The surface this nanobody covers is a largely hydrophobic patch on the strands of a PAS domain-containing protein from Alphaproteobacteria, together with the neighbouring N-terminal helix and loops.

Target sequence: MDAAALDTLPFGVIGLDAAGLVDVYSAVEARYAGLKPETVMGRHFFTAVAPCMNNALVAGRFDGEPELDVVIDYVLTFRMRPTRVAVRLIQNPDVPRRYILIQR

Starting nanobody: EVQLVESGGGLVQPGGSLRLSCAASGFILLLYFMSWVRQAPGKGLEWIGRIEVFEPTKYNPSLKSLVTISRDNSKNTLYLQMNSLRAEDTATYYCARSSGGGDRFDYWGQGTTVTVSS

Computed backbone of the complex, before any changes:
Amino acid sequence: MDAAALDTLPFGVIGLDAAGLVDVYSAVEARYAGLKPETVMGRHFFTAVAPCMNNALVAGRFDGEPELDVVIDYVLTFRMRPTRVAVRLIQNPDVPRRYILIQR
Amino acid sequence: EVQLVESGGGLVQPGGSLRLSCAASGFILLLYFMSWVRQAPGKGLEWIGRIEVFEPTKYNPSLKSLVTISRDNSKNTLYLQMNSLRAEDTATYYCARSSGGGDRFDYWGQGTTVTVSS
């Protein structure tokens, strides 16, 4: 799927490779997070890009559940602005990419 | 190239069960609203249900107790489980991808035919 197709989706899309590095970052997410995709691509998501999500509710779910597909209610603190969102966390051992989908 | 390929149709006896598959290629299925739709011979299209991205799956109320829609992310495949089949469930079954916000279908499969007959 190319970047133009991801940008037609009405929610944020973040994809992480097996090492936790960002390899998908949609324009919708970039707009809401106030980040440019080129500054995010290839960086470690939970330690460099979004340390506020490096917690038991998000990062911990990926660590503890090899098969994961859940939607959680969550409060984002990007840019020091608490925002209630739905977050979908997707991981499967047979699929090399993890997804974090954010609906604001 | 986006493709959707339905399979698993065939002849089944009344009261039987059947699972249909929709193999997706050219896109990541889990990112999209995906629907099952059917068309009985000589009839119009009937929406069966839609798997959502952030909400629970939605079903046509008249079919809700008889069908289950699921997805296997590792196979990029959508499923339709049908139980307690009756002659009126004889139809061609299609999976469809929604564009944008889920209101319009931009891609359809070619369909798989289910015939319920003794």

All structures and effects on binding described here come from computational prediction, not from experiments. Residues are numbered sequentially along each chain, not by an antibody scheme. Each round makes one mutation in the baseline, the best binder design so far.

Round 1. Binder Phe54, in CDR2, packs against target Phe11, Ala86, Arg88, Leu101, Ile102 and Gln103. What does F54L do?

Result: Predicted binding is much weaker. The binder has no reliable placement, so the cause is uncertain, but leucine may be too small for this site.

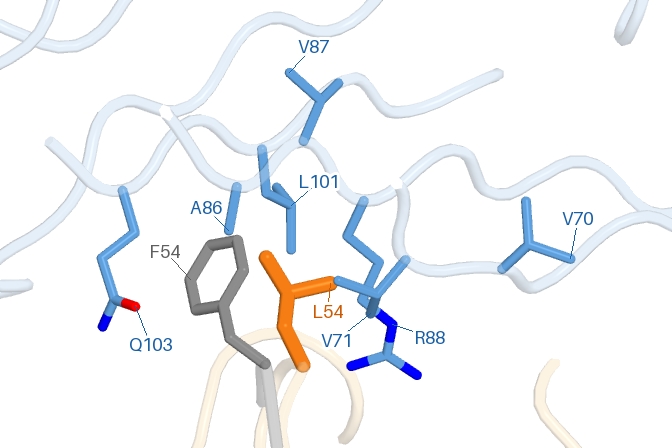
F54L overlaid on the earlier pose near target Ala86, Arg88 and Leu101, with the old side chain gray, the new one orange and target residues blue. Each close-up shows one of several predicted models, with close polar atoms joined by dashes; the text follows the consensus of the predictions, so the two can differ.

Round 2. Binder Val53, also in CDR2, touches target Phe11, and its backbone hydrogen-bonds to target Arg88. How does V53Y fare?

Result: Much weaker binding is predicted. The complex cannot be modelled with confidence; tyrosine may be too bulky here.

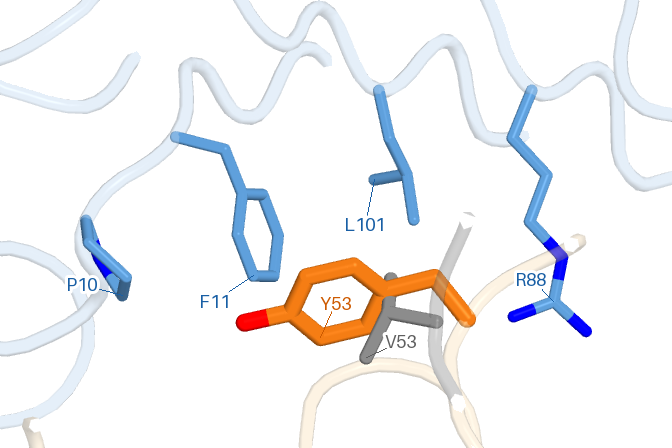
V53Y overlaid on the earlier pose, beside target Phe11 and Arg88.

Round 3. Binder Leu30, in CDR1, rests on target Ile90 and Tyr99. What follows from L30H?

Result: Predicted binding is weaker, and the pose is uncertain. Polar histidine probably suits these hydrophobic partners less well.

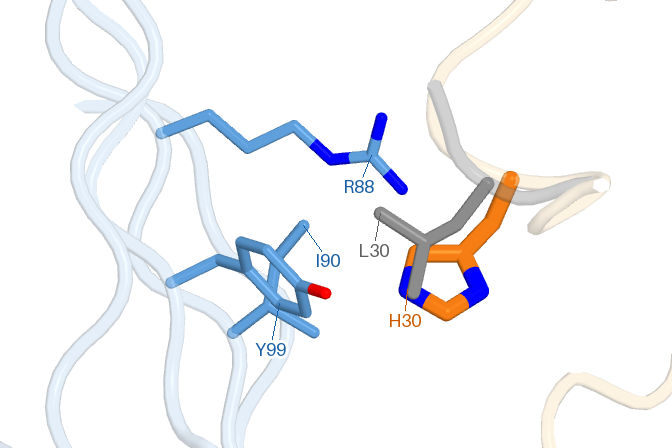
L30H with target Arg88, Ile90 and Tyr99.

Round 4. What if F54Y adds a hydroxyl to the binder ring lying against target Phe11, Ala86 and Leu101?

Result: Binding is predicted to be much weaker. No dependable pose emerges, but the site may lack room or a partner for a buried hydroxyl.

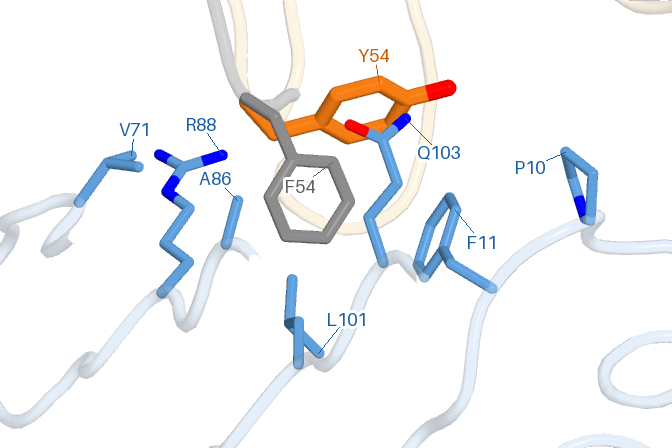
F54Y overlaid on the earlier pose, among target Phe11, Ala86 and Gln103.

Round 5. F54Q replaces that same strand-contacting ring with a flexible amide. What happens?

Result: Predicted binding is far weaker, with no trustworthy placement. Glutamine presumably cannot replace a broad nonpolar face.

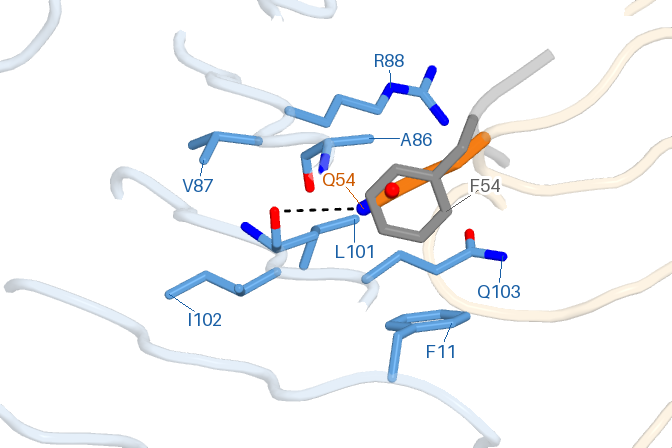
F54Q near target Phe11, Arg88 and Leu101.

Round 6. Binder Leu30 offers an aliphatic side chain to target Ile90 and Tyr99. How does the aromatic L30F compare?

Result: Predicted binding is much stronger, and L30F enters the baseline. Phe30 has the same partners, so its larger, flatter surface probably covers them more fully.

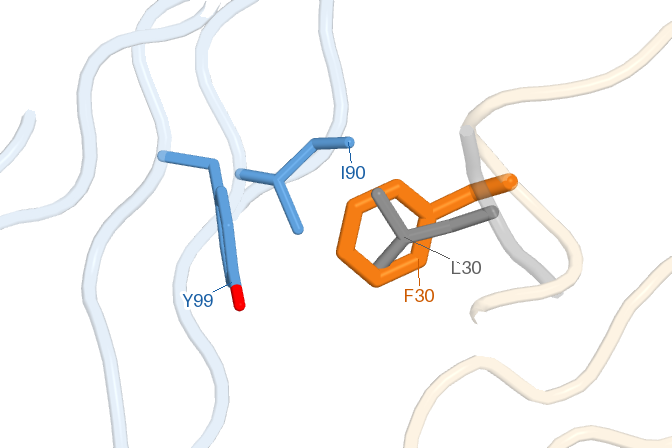
L30F against target Ile90 and Tyr99.

Round 7. Binder Gly100, in CDR3, has no consistent contact with the target. What does G100L do?

Result: Stronger binding is predicted, and the mutation is kept. Leu100 reaches Thr8 on the target's helix, probably extending the nonpolar interface.

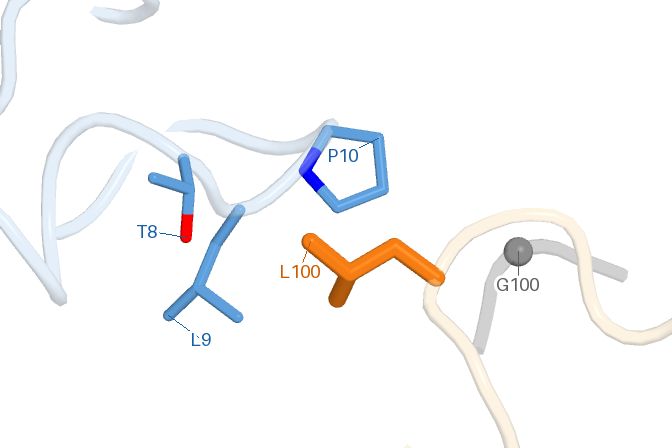
G100L beside target Thr8, Leu9 and Pro10.

Round 8. Binder Tyr32, in CDR1, lies against target Met1 and Leu9. What is the effect of Y32I?

Result: Predicted binding is much weaker. Ile32 only grazes those residues, and binder Leu31 loses its contact with target Met1. Hydrophobicity without the ring's reach seems insufficient.

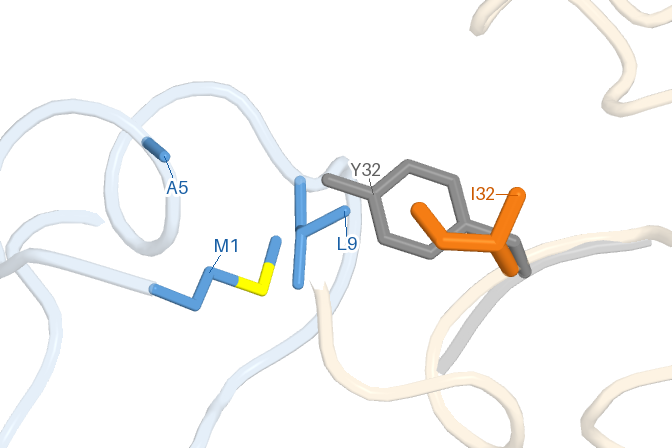
Y32I with target Met1, Ala5 and Leu9.

Round 9. What if Y32D puts a carboxylate where the binder's tyrosine meets target Met1 and Leu9?

Result: The prediction is for much weaker binding. Asp32 hardly reaches either, and binder Leu31 again parts from target Met1. A short, charged group is probably a poor match for this nonpolar patch.

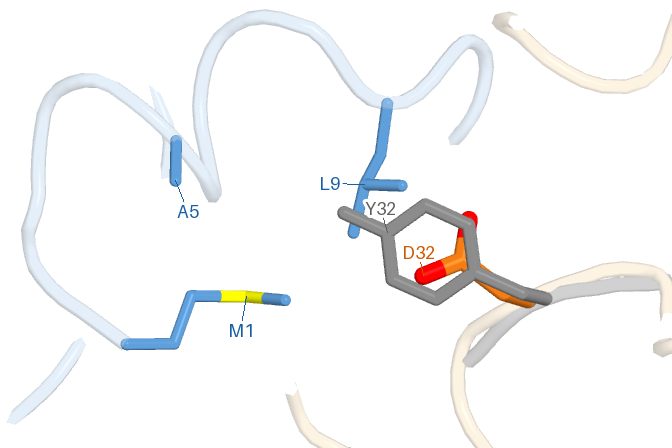
Y32D near target Met1, Ala5 and Leu9.

Round 10. F54V puts a small, branched side chain in place of the binder ring on target Phe11, Leu101 and their neighbours. How does it fare?

Result: Predicted binding is far weaker. The pose is unresolved, though valine would plausibly leave much of the site empty.

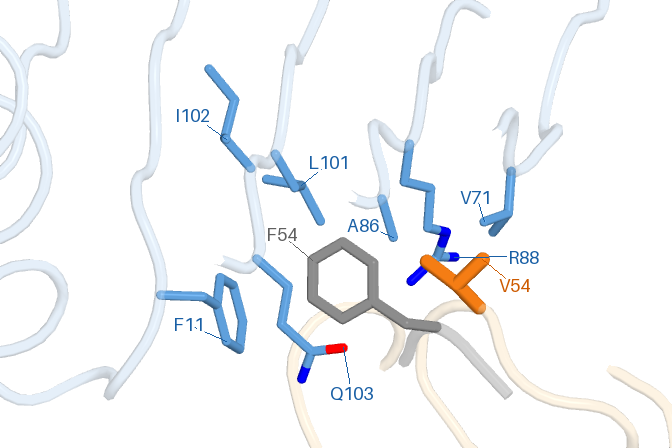
F54V overlaid on the earlier pose, near target Phe11, Ala86 and Leu101.

Round 11. In the current baseline, binder Phe30 touches target Ile90 and Tyr99 and makes a backbone hydrogen bond to target Arg88. What does F30E do?

Result: Much weaker binding is predicted, with no reliable pose. Any attraction to target Arg88 apparently fails to offset placing a charge on a hydrophobic surface.

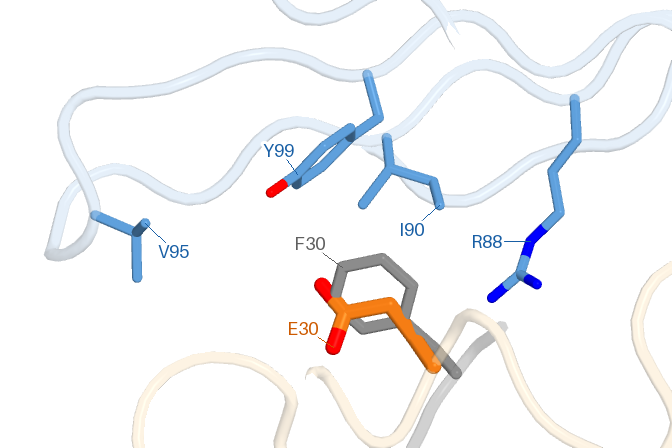
F30E with target Arg88, Ile90 and Tyr99.

Round 12. Binder Phe33, in CDR1, makes no lasting contact with the target. What comes of F33S?

Result: Predicted binding is stronger, so F33S joins the baseline. Ser33 makes no lasting contact either, and the contacts do not explain the gain.

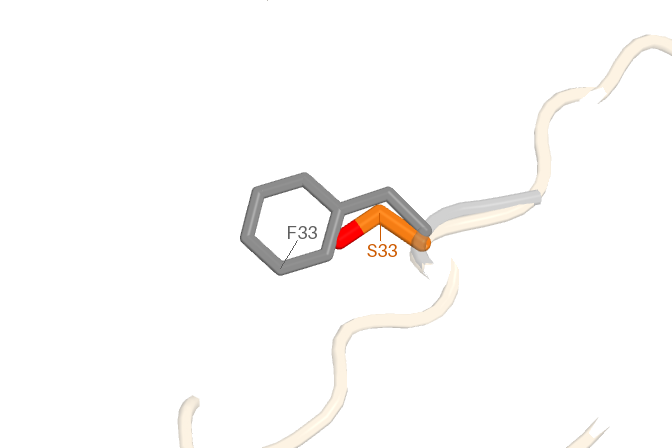
F33S, with no target residue close enough to be drawn.

Round 13. Y32G removes the binder side chain that covers target Met1 and Leu9. What happens?

Result: Binding is predicted to be far weaker. Gly32 has no stable target contact, and binder Phe30 loses its backbone hydrogen bond to target Arg88. Glycine may loosen the loop as well as remove packing.

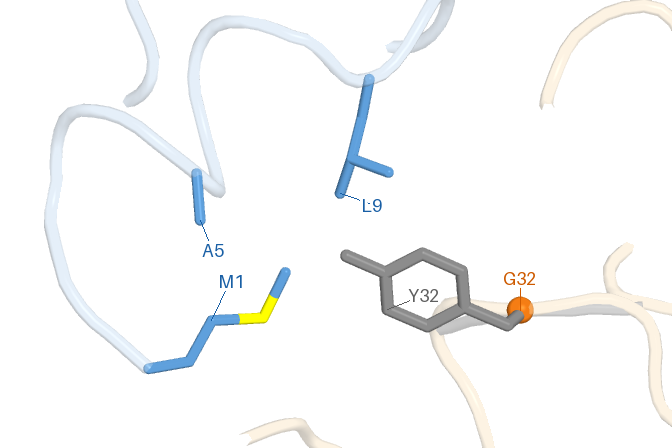
Y32G beside target Met1, Ala5 and Leu9.

Round 14. Binder Phe30 sits on target Ile90 and Tyr99. With the baseline changed elsewhere, what does the reversal F30L do?

Result: Predicted binding is weaker. Leu30 keeps both partners but lacks the backbone bond to target Arg88, and binder framework Arg71 loses its salt bridge to target Asp69. The ring may help seat the whole binder.

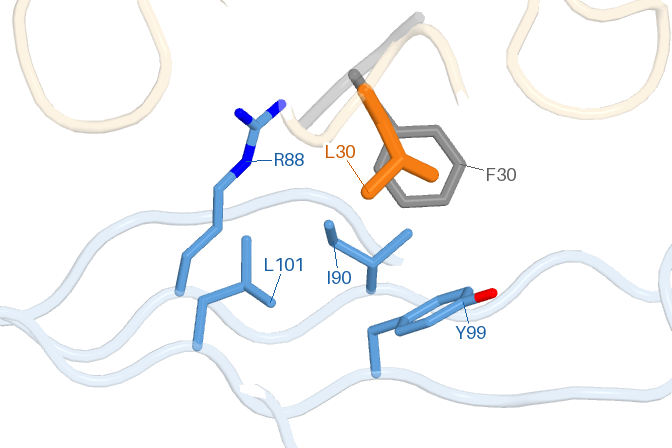
F30L among target Arg88, Ile90 and Tyr99.

Round 15. How does Y32T fare, trading the binder ring on target Met1 and Leu9 for a small hydroxyl-bearing side chain?

Result: Weaker binding is predicted. Thr32 makes no consistent contact, and binder Leu31 no longer touches target Met1. Lost reach is again a likely cause, though the contacts do not show why threonine costs less than the other replacements.

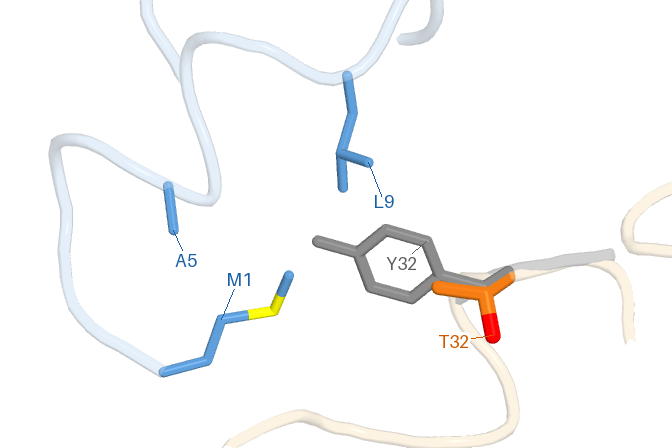
Y32T with target Met1, Ala5 and Leu9.

Round 16. V53L lengthens the binder residue that touches target Phe11 and hydrogen-bonds to target Arg88. What is the effect?

Result: Predicted binding is weaker. Leu53 still meets Phe11, but the backbone bond is gone. As with tyrosine, extra bulk may displace the loop.

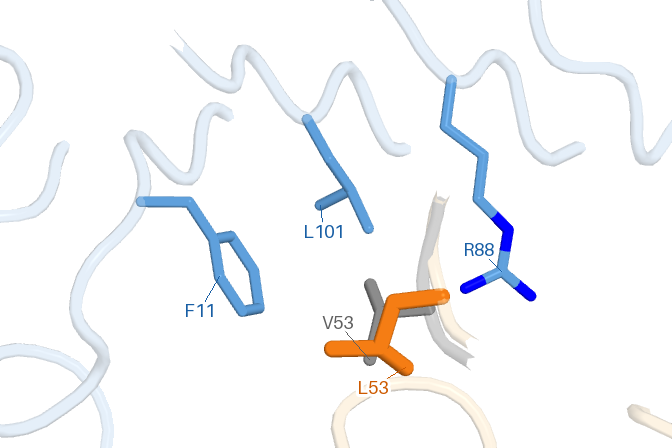
V53L near target Phe11, Arg88 and Leu101.

Round 17. What if F54H offers a different aromatic ring to target Phe11, Leu101 and the other partners of binder Phe54?

Result: Far weaker binding is predicted, and the binder cannot be placed with confidence. Histidine is probably too small and polar for the site.

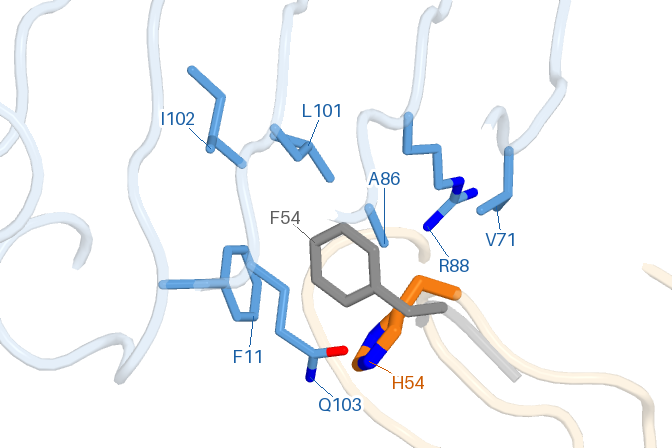
F54H overlaid on the earlier pose, among target Phe11, Arg88 and Leu101.

Round 18. F30Y adds a hydroxyl to the binder ring on target Ile90 and Tyr99. How does it compare?

Result: Predicted binding is weaker. Tyr30 retains both contacts and the backbone bond to target Arg88. Binder Ile28 gains a contact with target Tyr99, while binder Leu31 loses target Met1, suggesting that the hydroxyl shifts CDR1 unfavourably.

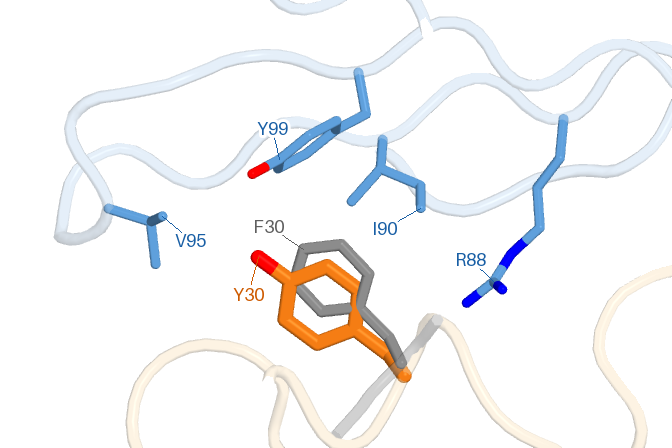
F30Y beside target Ile90, Val95 and Tyr99.

Round 19. Binder Ile28, in CDR1, leans on target Met1. What does I28F do?

Result: Binding is predicted to be weaker. Phe28 still touches Met1, and binder Leu31 gains a contact with target Phe11, so the contacts leave the decline unexplained.

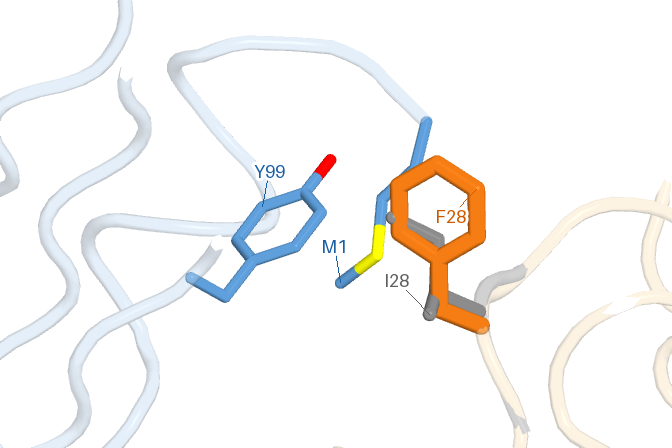
I28F with target Met1 and Tyr99.

The best design overall carries L30F/F33S/G100L. Its predicted binding is much stronger than that of the starting nanobody, and its interface is modelled with confidence.

Final sequence: EVQLVESGGGLVQPGGSLRLSCAASGFILFLYSMSWVRQAPGKGLEWIGRIEVFEPTKYNPSLKSLVTISRDNSKNTLYLQMNSLRAEDTATYYCARSSLGGDRFDYWGQGTTVTVSS

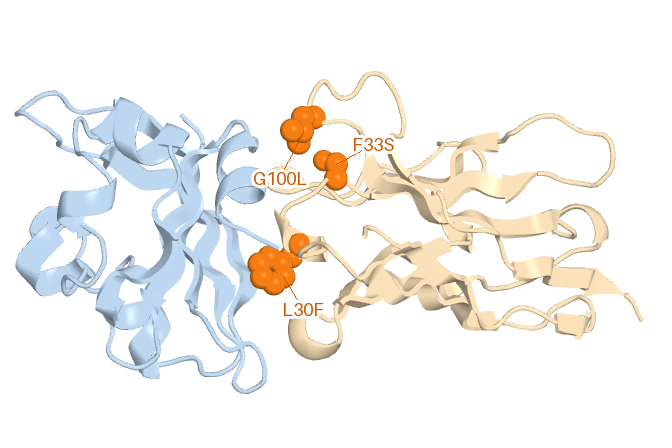
The whole final complex, with the target pale blue, the binder pale orange and the side chains of L30F/F33S/G100L as orange spheres.

For this target, the predictions favour nonpolar aromatic rings on the strands: binder Phe54 in the site around target Phe11 and Leu101, and binder Phe30 on target Ile90 and Tyr99. Phenylalanine beats every alternative tried at both positions, even tyrosine. Binder Tyr32 appears to supply the reach needed for target Met1 and Leu9, while compact binder Val53 preserves a backbone hydrogen bond to target Arg88.

Around this core, the predictions favour leucine over glycine at binder position 100, where it meets target Thr8, and prefer Ile28 and Ser33 to phenylalanine in the binder. Binder Leu31 adds hydrophobic packing, and framework Arg71 and Asn73 make polar contacts with target Asp69, though no mutation tests these three. The binder changes to avoid, by these predictions, are smaller or more polar side chains at 30 and 54, shorter ones at 32, and bulkier ones at 53.